The starting design was a 64-residue helical minibinder that lay with its first and fourth helices against a methionine-rich surface of its target, a DUF1579 domain-containing protein from unclassified Armatimonadota. All structures and binding outcomes described here were predicted by computation, not measured.

Target sequence: MTRRLVAGLMLVAGLVPALNAQESPLAAPPKELDQIKWMVGQWSGTMSSTMGDIKTVMDIQPAMGGHYYQFNSKNTLGDMTVDEVVYLTYDPKMSKFRIWAFASWGGPARTEAGDYKDDKLVTVSDPWEVMGMTMVSRSTLAKAEGDKMEFILEFKEGDNWKKDGGGLLTRTR

Starting design: MSEAEEREKRFFRRFLEVAKKRYPEMIEELEAAKTDEELEAVREKYGPESPMLAAFVNWWRKFR

Predicted complex (target, then binder):
């Protein structure tokens, strides 16, 4: 799926392969991405939330020459399904992992930044609009036993974080 | 209404059906509210349970 979008961008860059001096791109993929390589694969589970149980299927793969991981998820709450595409990389100038997330309800990407520590990726969003309200969220993706990954979603309330949802995803590939 | 607002309204209506089942009392109170002060009272009552419920009340105001 994502490989088709990469091919489209390469066509804009031109078609001179034999004499192209493209052997030295601006940078190699960030080595810090190796820390989260364990996330690559397919995952599924049912997560709790304030609004009820969410059935999630998620595919995580390297993308764009290894410069990113792409997450593709389908999240179902009752009869409502929301697709999300997430791009994750490491920004050496910030010394942070960076996230851009796009959801099927449209609008601009949610952006986040964070750290990987103790087998946990913890990211905090820039302010974003959720149902007409500006919110700041914190997401945790943690390695868990038995080929599982724990997800936790929290929203900032004053100086505190309040859990809205989470659960375990089990590797299916 | 723009295409983006039409899409958002469709998502709101689907979320409303979920909310009616899970929070029927809150939805009844929202339906009965006739003023902005009454809507704010609903948000103050239910919002402390979750920031997402506070957000839902603001969403209600947009598409009620």
């Amino acid at each position: 799926m994502t490989r088709r979008l990469v091919a489209g961008l390469m066509l804009v860059a031109g078609l001179v392969p034999a004499l192209n001096a493209q052997e030295s791109p601006l940078a190699a993929p960030p080595k810090e991405l190796d820390q989260i390589k364990w996330m690559v694969g397919q995952w599924s589970g049912t997560m709790s939330s304030t609004m009820g149980d969410i059935k999630t299927v998620m595919d995580i793969q390297p993308a764009m020459g290894g410069h990113y991981y792409q997450f593709n998820s389908k999240n179902t709450l009752g009869d409502m399904t929301v697709d999300e595409v997430v791009y994750l990389t490491y920004d050496p100038k910030m010394s942070k992992f960076r996230i851009w997330a796009f959801a099927s309800w449209g609008g601009p990407a949610r952006t986040e930044a964070g750290d990987y520590k103790d087998d946990k990726l913890v990211t905090v969003s820039d302010p974003w609009e959720v149902m007409g309200m500006t919110m700041v969220s914190r997401s945790t993706l943690a390695k868990a036993e038995g080929d599982k990954m724990e997800f936790i979603l929290e929203f900032k309330e004053g100086d505190n974080w309040k859990k809205d949802g989470g659960g375990l995803l089990t590797r299916t590939r | 209404m723009s295409e983006a607002e039409e899409r958002e309204k469709r998502f709101f209506r689907r979320f409303l059906e979920v909310a009616k089942k899970r929070y029927p009392e809150m939805i009844e109170e929202l339906e009965a509210a006739k003023t902005d002060e009454e809507l704010e009272a609903v948000r103050e009552k239910y919002g402390p349970e979750s920031p997402m419920l506070a957000a839902f009340v603001n969403w209600w105001r947009k598409f009620r």

On binder helix 1, Phe11, Arg14, Phe15 and Val18 together covered target Met51, Leu77, Met80, Trp105 and Met131. Binder Arg22, Tyr23 and Ser50 hydrogen-bonded to target Thr50. On helix 4, Pro51 and Met52 met target Phe155, while Met52, Ala55 and Trp59 gathered around target Met131. This design was the first incumbent, the best design so far, on which substitutions were made.

Design 1 combined F11W, A55K and N58L, and the predicted call was worse. Binder Phe11 had rested on target Met80 and Trp105, and Ala55 on target Met131 and Met133, which Asn58 only grazed. The variant could not be placed reliably, so its contacts are unknown. A lysine facing two methionines may have been unfavorable, but its effect was not isolated.

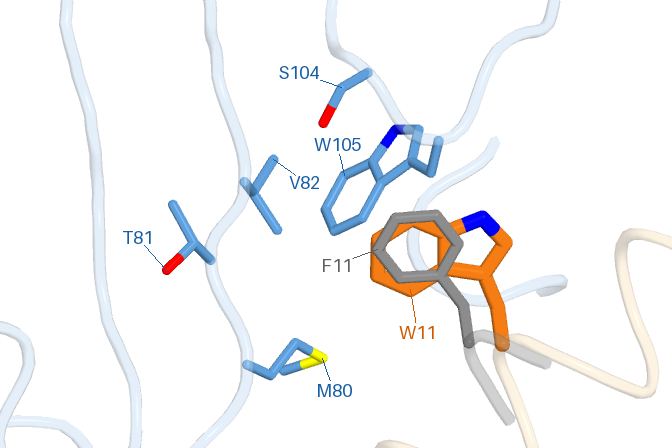
F11W near target Met80 and Trp105, with the old side chain gray, the new one orange and target residues blue, as in all close-ups. The close-ups each come from a single predicted structure, whose polar contacts are dashed; the text counts only contacts that most of the models share.

In the presence of F11E, L53I and W59A (design 2), predicted binding appeared greatly enhanced. Binder Glu11 left target Met80, kept Trp105, reached Val130 and hydrogen-bonded to the Met131 backbone, a bond that a phenylalanine side chain cannot make. Ala59 still touched target Met131, whereas Ile53 gave up the leucine's contact with target Thr50. Binder Glu8 also came against target Met131 and Gly132. The new bond and the reduced bulk at position 59 may together have seated this target loop better. Design 2 became the incumbent.

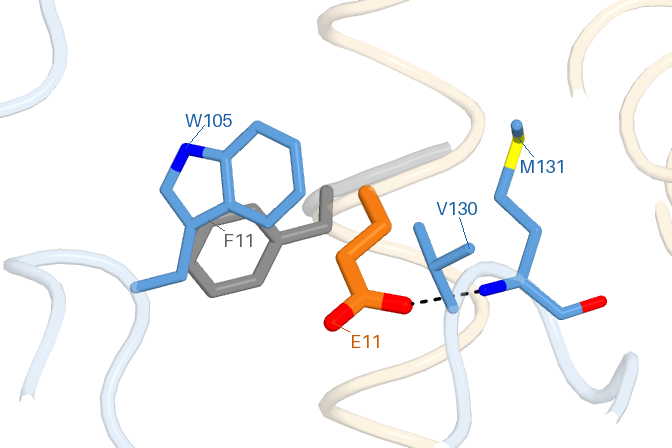
F11E with target Trp105, Val130 and Met131, the old binder laid onto the new pose.

The complex bearing E8V, I53V and A59Y (design 3) was predicted to be far looser than the incumbent's. Binder Glu8 and Ala59 had both touched target Met131, and Ile53 had skimmed target Met51. No dependable pose emerged. Tyrosine may have crowded the Met131 loop in its new setting, although the two valines, which favor helices poorly, could also have contributed.

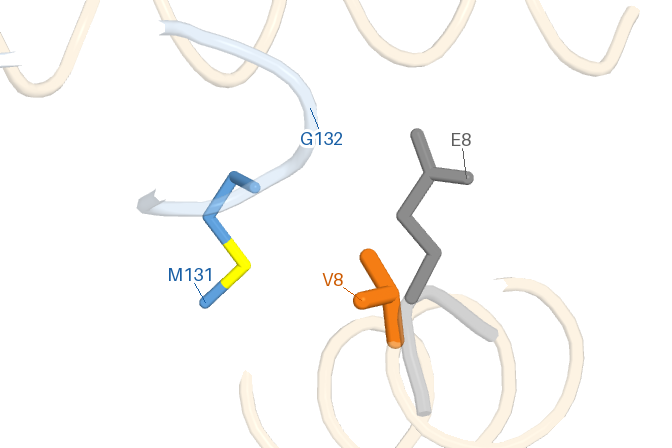
E8V beside target Met131 and Gly132.

Once E8S was introduced (design 4), the binder was predicted to hold the target more tightly. Glu8 had simply leaned on target Met131 and Gly132, whereas Ser8 kept the Met131 contact and hydrogen-bonded to the Gly132 backbone. Binder Glu11 shifted its packing from target Val130 to Met131. A short hydroxyl side chain probably suited the exposed backbone of a glycine, and E8S was carried forward.

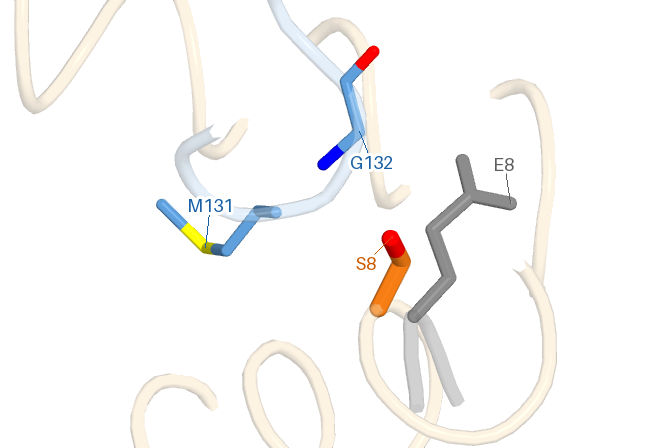
E8S beside target Met131 and Gly132.

With R10K, R14K and V18L (design 5), the predicted affinity rose. Binder position 10 remained at the fringe of target Trp105. Lys14 touched target Trp105 as well as Met80, the arginine's partner. Val18 had contacted target Met51, Leu77 and Met80, while Leu18 settled on Leu77 alone, and binder Met52 gained target Thr50 and Met51. The longer leucine may have adjusted how the helices sat, but the substitutions were not separated here. All three entered the incumbent.

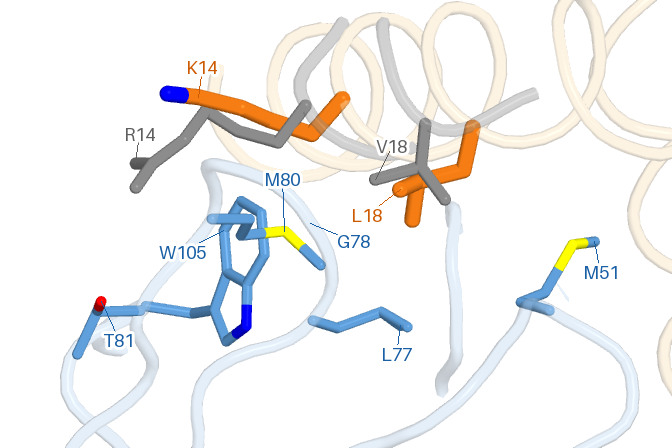
V18L and R14K with target Met51, Leu77, Met80 and Trp105.

For F12Y, I53T and A55H (design 6), the computed call was far worse. Binder Phe12 had lain against target Met131, Ile53 against Thr50, and Ala55 against Met133 and Met135. The variant had no trustworthy placement. Each substitution added polarity at a packing site, which plausibly suited the methionines poorly.

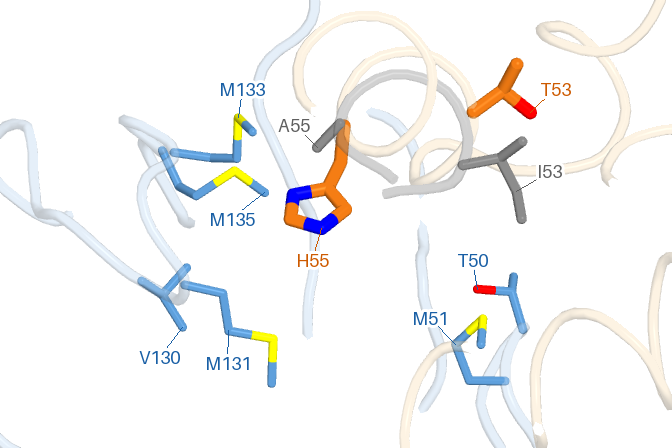
A55H and I53T with target Thr50, Met131, Met133 and Met135.

In the presence of F15I, F56M and A59G (design 7), modelled binding appeared greatly diminished. Binder Ile15 kept target Met51 and Met131 but exchanged Met80 for Trp105. Met56 retained target Met131 and lost Met51, and Gly59 scarcely reached Met131. Aromatic rings pack well against methionine, so removing two may have been costly, and glycine may also have weakened helix 4.

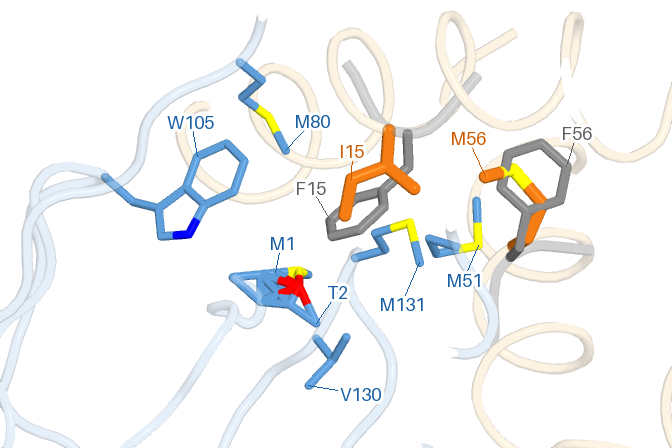
F15I and F56M among target Met51, Met80, Trp105 and Met131.

The complex bearing R7Y (design 8) was expected to be much looser than the incumbent's. Binder Arg7 had run along target Gly106 and Gly107, whereas Tyr7 lay on Trp105 instead. The hydrogen bonds from binder Ser8 and Glu11 to the backbone of target Gly132 and Met131 both disappeared. The new aromatic contact thus seemed to come at the expense of the neighboring polar anchors.

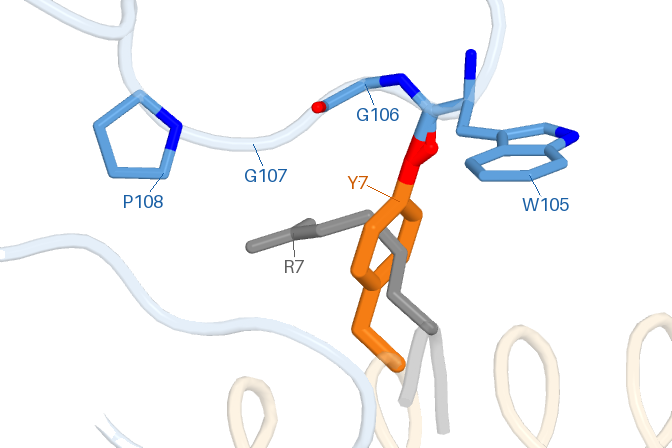
R7Y near target Trp105, Gly106 and Gly107.

Once K14R, M52F and A59Y were introduced (design 9), the binder was predicted to bind far more loosely. Binder Met52 had nestled among target Thr50, Met51, Val130, Met131 and Phe155, a site where a rigid ring might fit less well than a flexible chain. Tyrosine again replaced the alanine facing target Met131. With no credible pose for the variant, neither explanation could be checked.

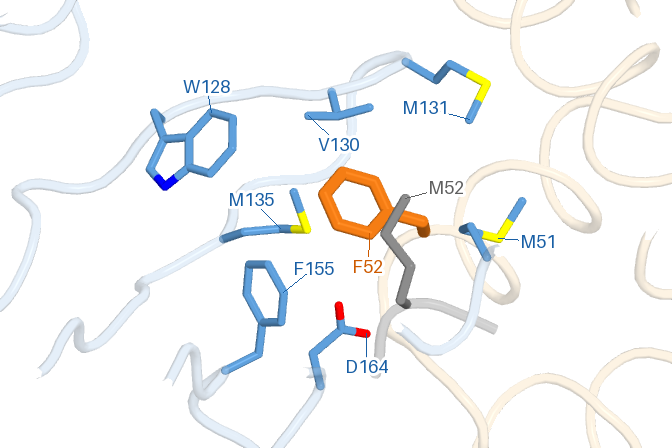
M52F among target Met51, Val130, Met131 and Phe155.

With E11D, A59V and F63Q (design 10), the computed affinity fell sharply. Binder Asp11 still touched target Met131 but lost the backbone hydrogen bond and the Trp105 contact, and it sat near the like-charged target Glu129. Val59 moved from target Met131 to Met133, and Gln63 lost the phenylalanine's faint contact with Met131. Aspartate, one methylene shorter than glutamate, probably could not span the same gap, though its share of the loss is unknown.

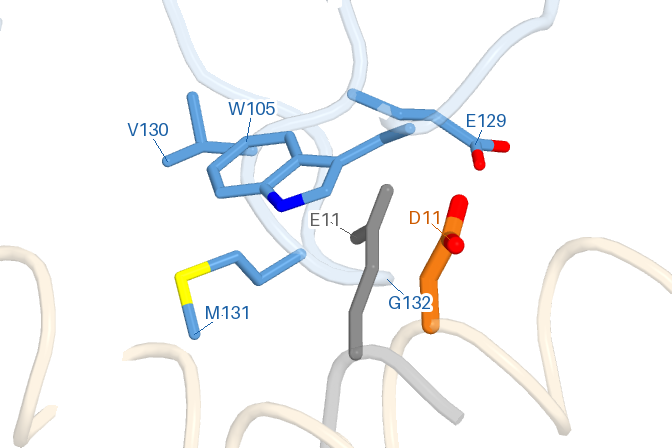
E11D with target Trp105, Glu129 and Met131.

For E11R, P51V and N58S (design 11), the predicted call was far worse. Binder Arg11 stayed on target Trp105 but bonded to the backbone of Gly106 and Glu129 in place of Met131. Val51 kept target Phe155 and traded Lys162 for Met135 and Glu157, while Ser58 met target Met133 as the asparagine had. Losing the Met131 bond, or the proline's rigidity at the start of helix 4, may have outweighed the new contacts.

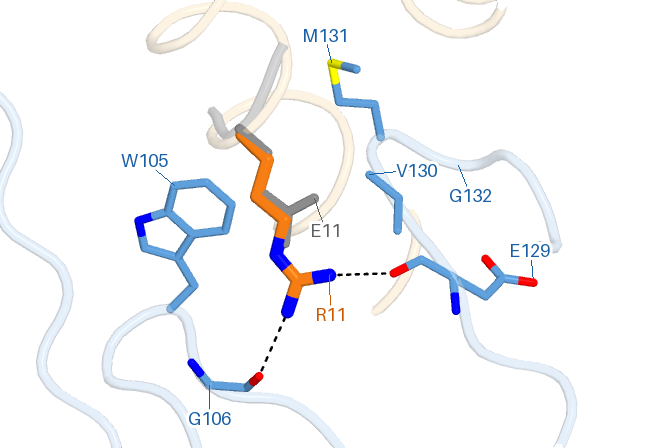
E11R with target Trp105, Gly106, Glu129 and Met131.

In the presence of L18E, R22Q and I53L (design 12), predicted binding appeared much diminished. Binder Glu18 left target Leu77 and bonded to the backbone of Asp79, bringing two negative charges together. Gln22 lost the arginine's hydrogen bonds to the backbone of target Ser49 and Thr50, and Leu53 did not maintain the isoleucine's contact with Thr50. Binder Tyr23 lost its bond to Thr50 too. Both repulsion and the release of this target segment were plausible causes.

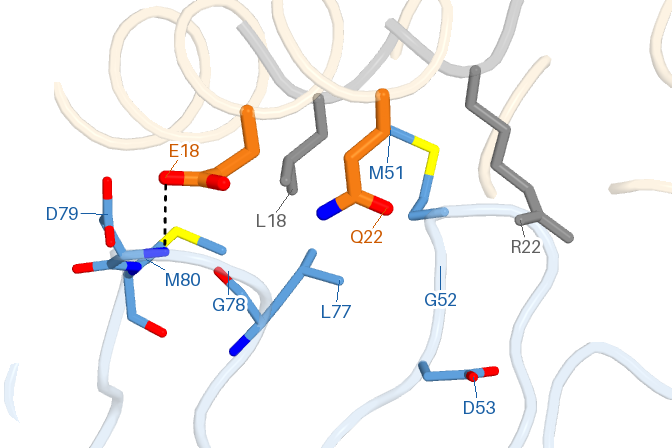
L18E and R22Q near target Met51, Gly52, Leu77 and Asp79.

The complex bearing K14I (design 13) was predicted to be looser than the incumbent's. Binder Ile14 touched target Met80 and Trp105 just as lysine had, so the local contacts did not explain the result. Elsewhere, binder Arg7 lost target Gly106 and Met52 lost target Thr50 and Met51, suggesting that the branched side chain shifted the binder.

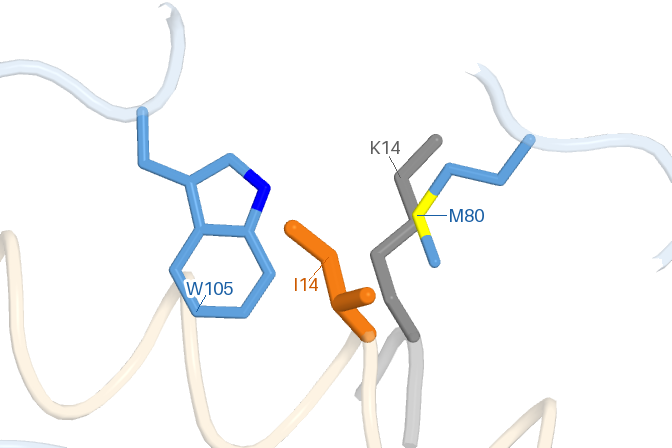
K14I beside target Met80 and Trp105.

Once K14R, L18F and E49Q were introduced (design 14), the modelled binder held the target far more loosely. Binder Phe18 spread from target Leu77 onto Met51 and Met80, Arg14 left Met80 and bonded to the target Trp105 backbone, and Gln49 stayed peripheral. Binder Glu11, however, lost its packing against target Trp105 and Met131. The larger ring may have gained local contact while displacing helix 1.

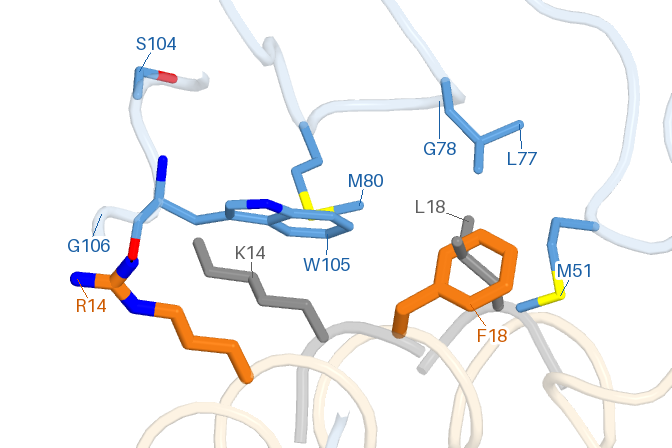
L18F and K14R with target Met51, Leu77, Met80 and Trp105.

With F63M (design 15), the predicted affinity fell steeply. Binder Phe63 had only brushed target Met131, and Met63 made no consistent contact, a difference too small to explain the outcome. Binder Glu11 and Lys14 both lost target Trp105, so the ring may have acted indirectly, perhaps by supporting the binder's own fold.

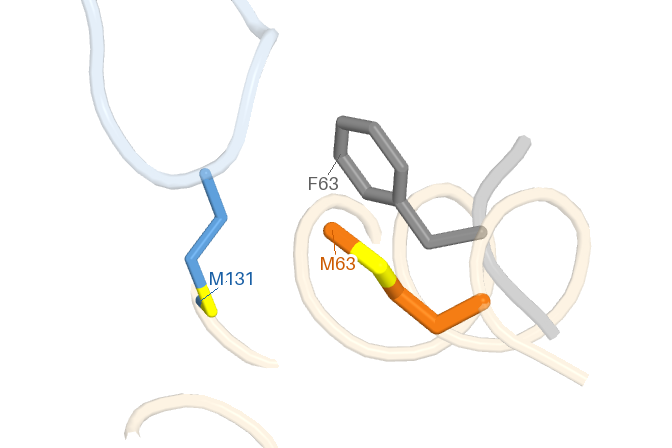
F63M near target Met131.

For A59L (design 16), the computed call was far worse. Binder Ala59 had fitted against target Met131, and the leucine variant could not be positioned with any certainty. This single substitution suggested that the incumbent's pose left little room there. The tyrosine and valine variants were consistent with that reading, although the starting pose had accommodated tryptophan.

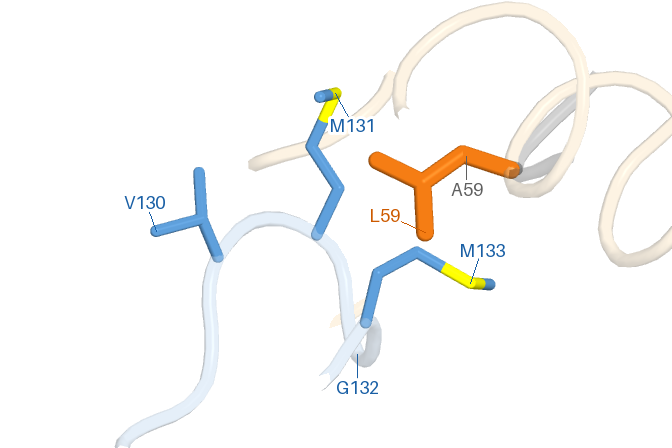
A59L with target Val130, Met131, Gly132 and Met133, the variant laid onto the earlier design's pose.

In the presence of K14R (design 17), predicted binding appeared essentially unaffected. Binder Arg14 kept target Met80 but not the lysine's contact with Trp105, and the incumbent was retained. Either long, basic side chain seemed to serve, implying that the gain in design 5 and the losses in designs 9 and 14 came mainly from their other substitutions.

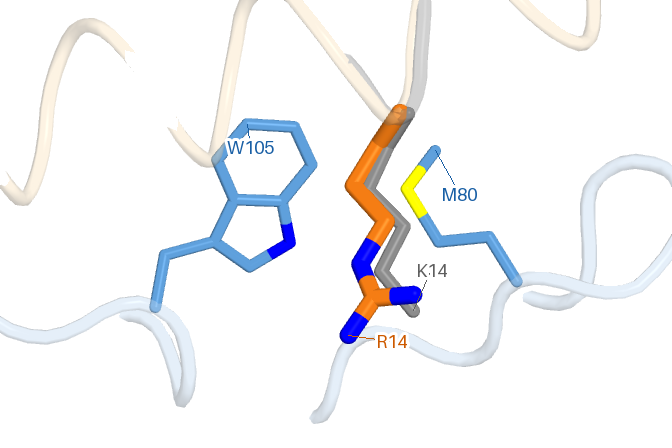
K14R beside target Met80 and Trp105.

The best design overall was design 5, which carried E8S, R10K, F11E, R14K, V18L, L53I and W59A. Its interface was modelled with confidence, and it was predicted to bind far better than the starting design.

Final design: MSEAEERSKKEFRKFLELAKKRYPEMIEELEAAKTDEELEAVREKYGPESPMIAAFVNAWRKFR

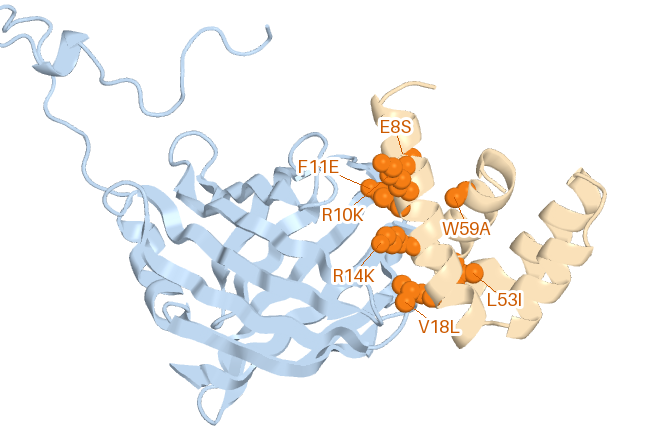
The whole final complex, with the target pale blue, the binder pale orange and side chains that differ from the start as orange spheres.

The predictions favored a binder that held the target's Met131 loop by both backbone and side chain. Binder Ser8 and Glu11 supplied hydrogen bonds of suitable reach, while aromatic Phe12, Phe15 and Phe56, flexible Met52 and small Ala59 surrounded the methionine. Binder Arg22 and Tyr23 formed a second anchor on the backbone around target Thr50, and aliphatic Leu18 covered target Leu77. Single substitutions supported arginine at binder position 7, serine at 8, lysine or arginine at 14, alanine at 59 and phenylalanine at 63, and argued against tyrosine at 7, isoleucine at 14, leucine at 59 and methionine at 63. With less certainty, because the changes came in groups, the predictions also disfavored polar residues facing the methionines, loss of the rings at 15 and 56, new rings at 18 or 52, and carboxylates close to target Asp79 or Glu129.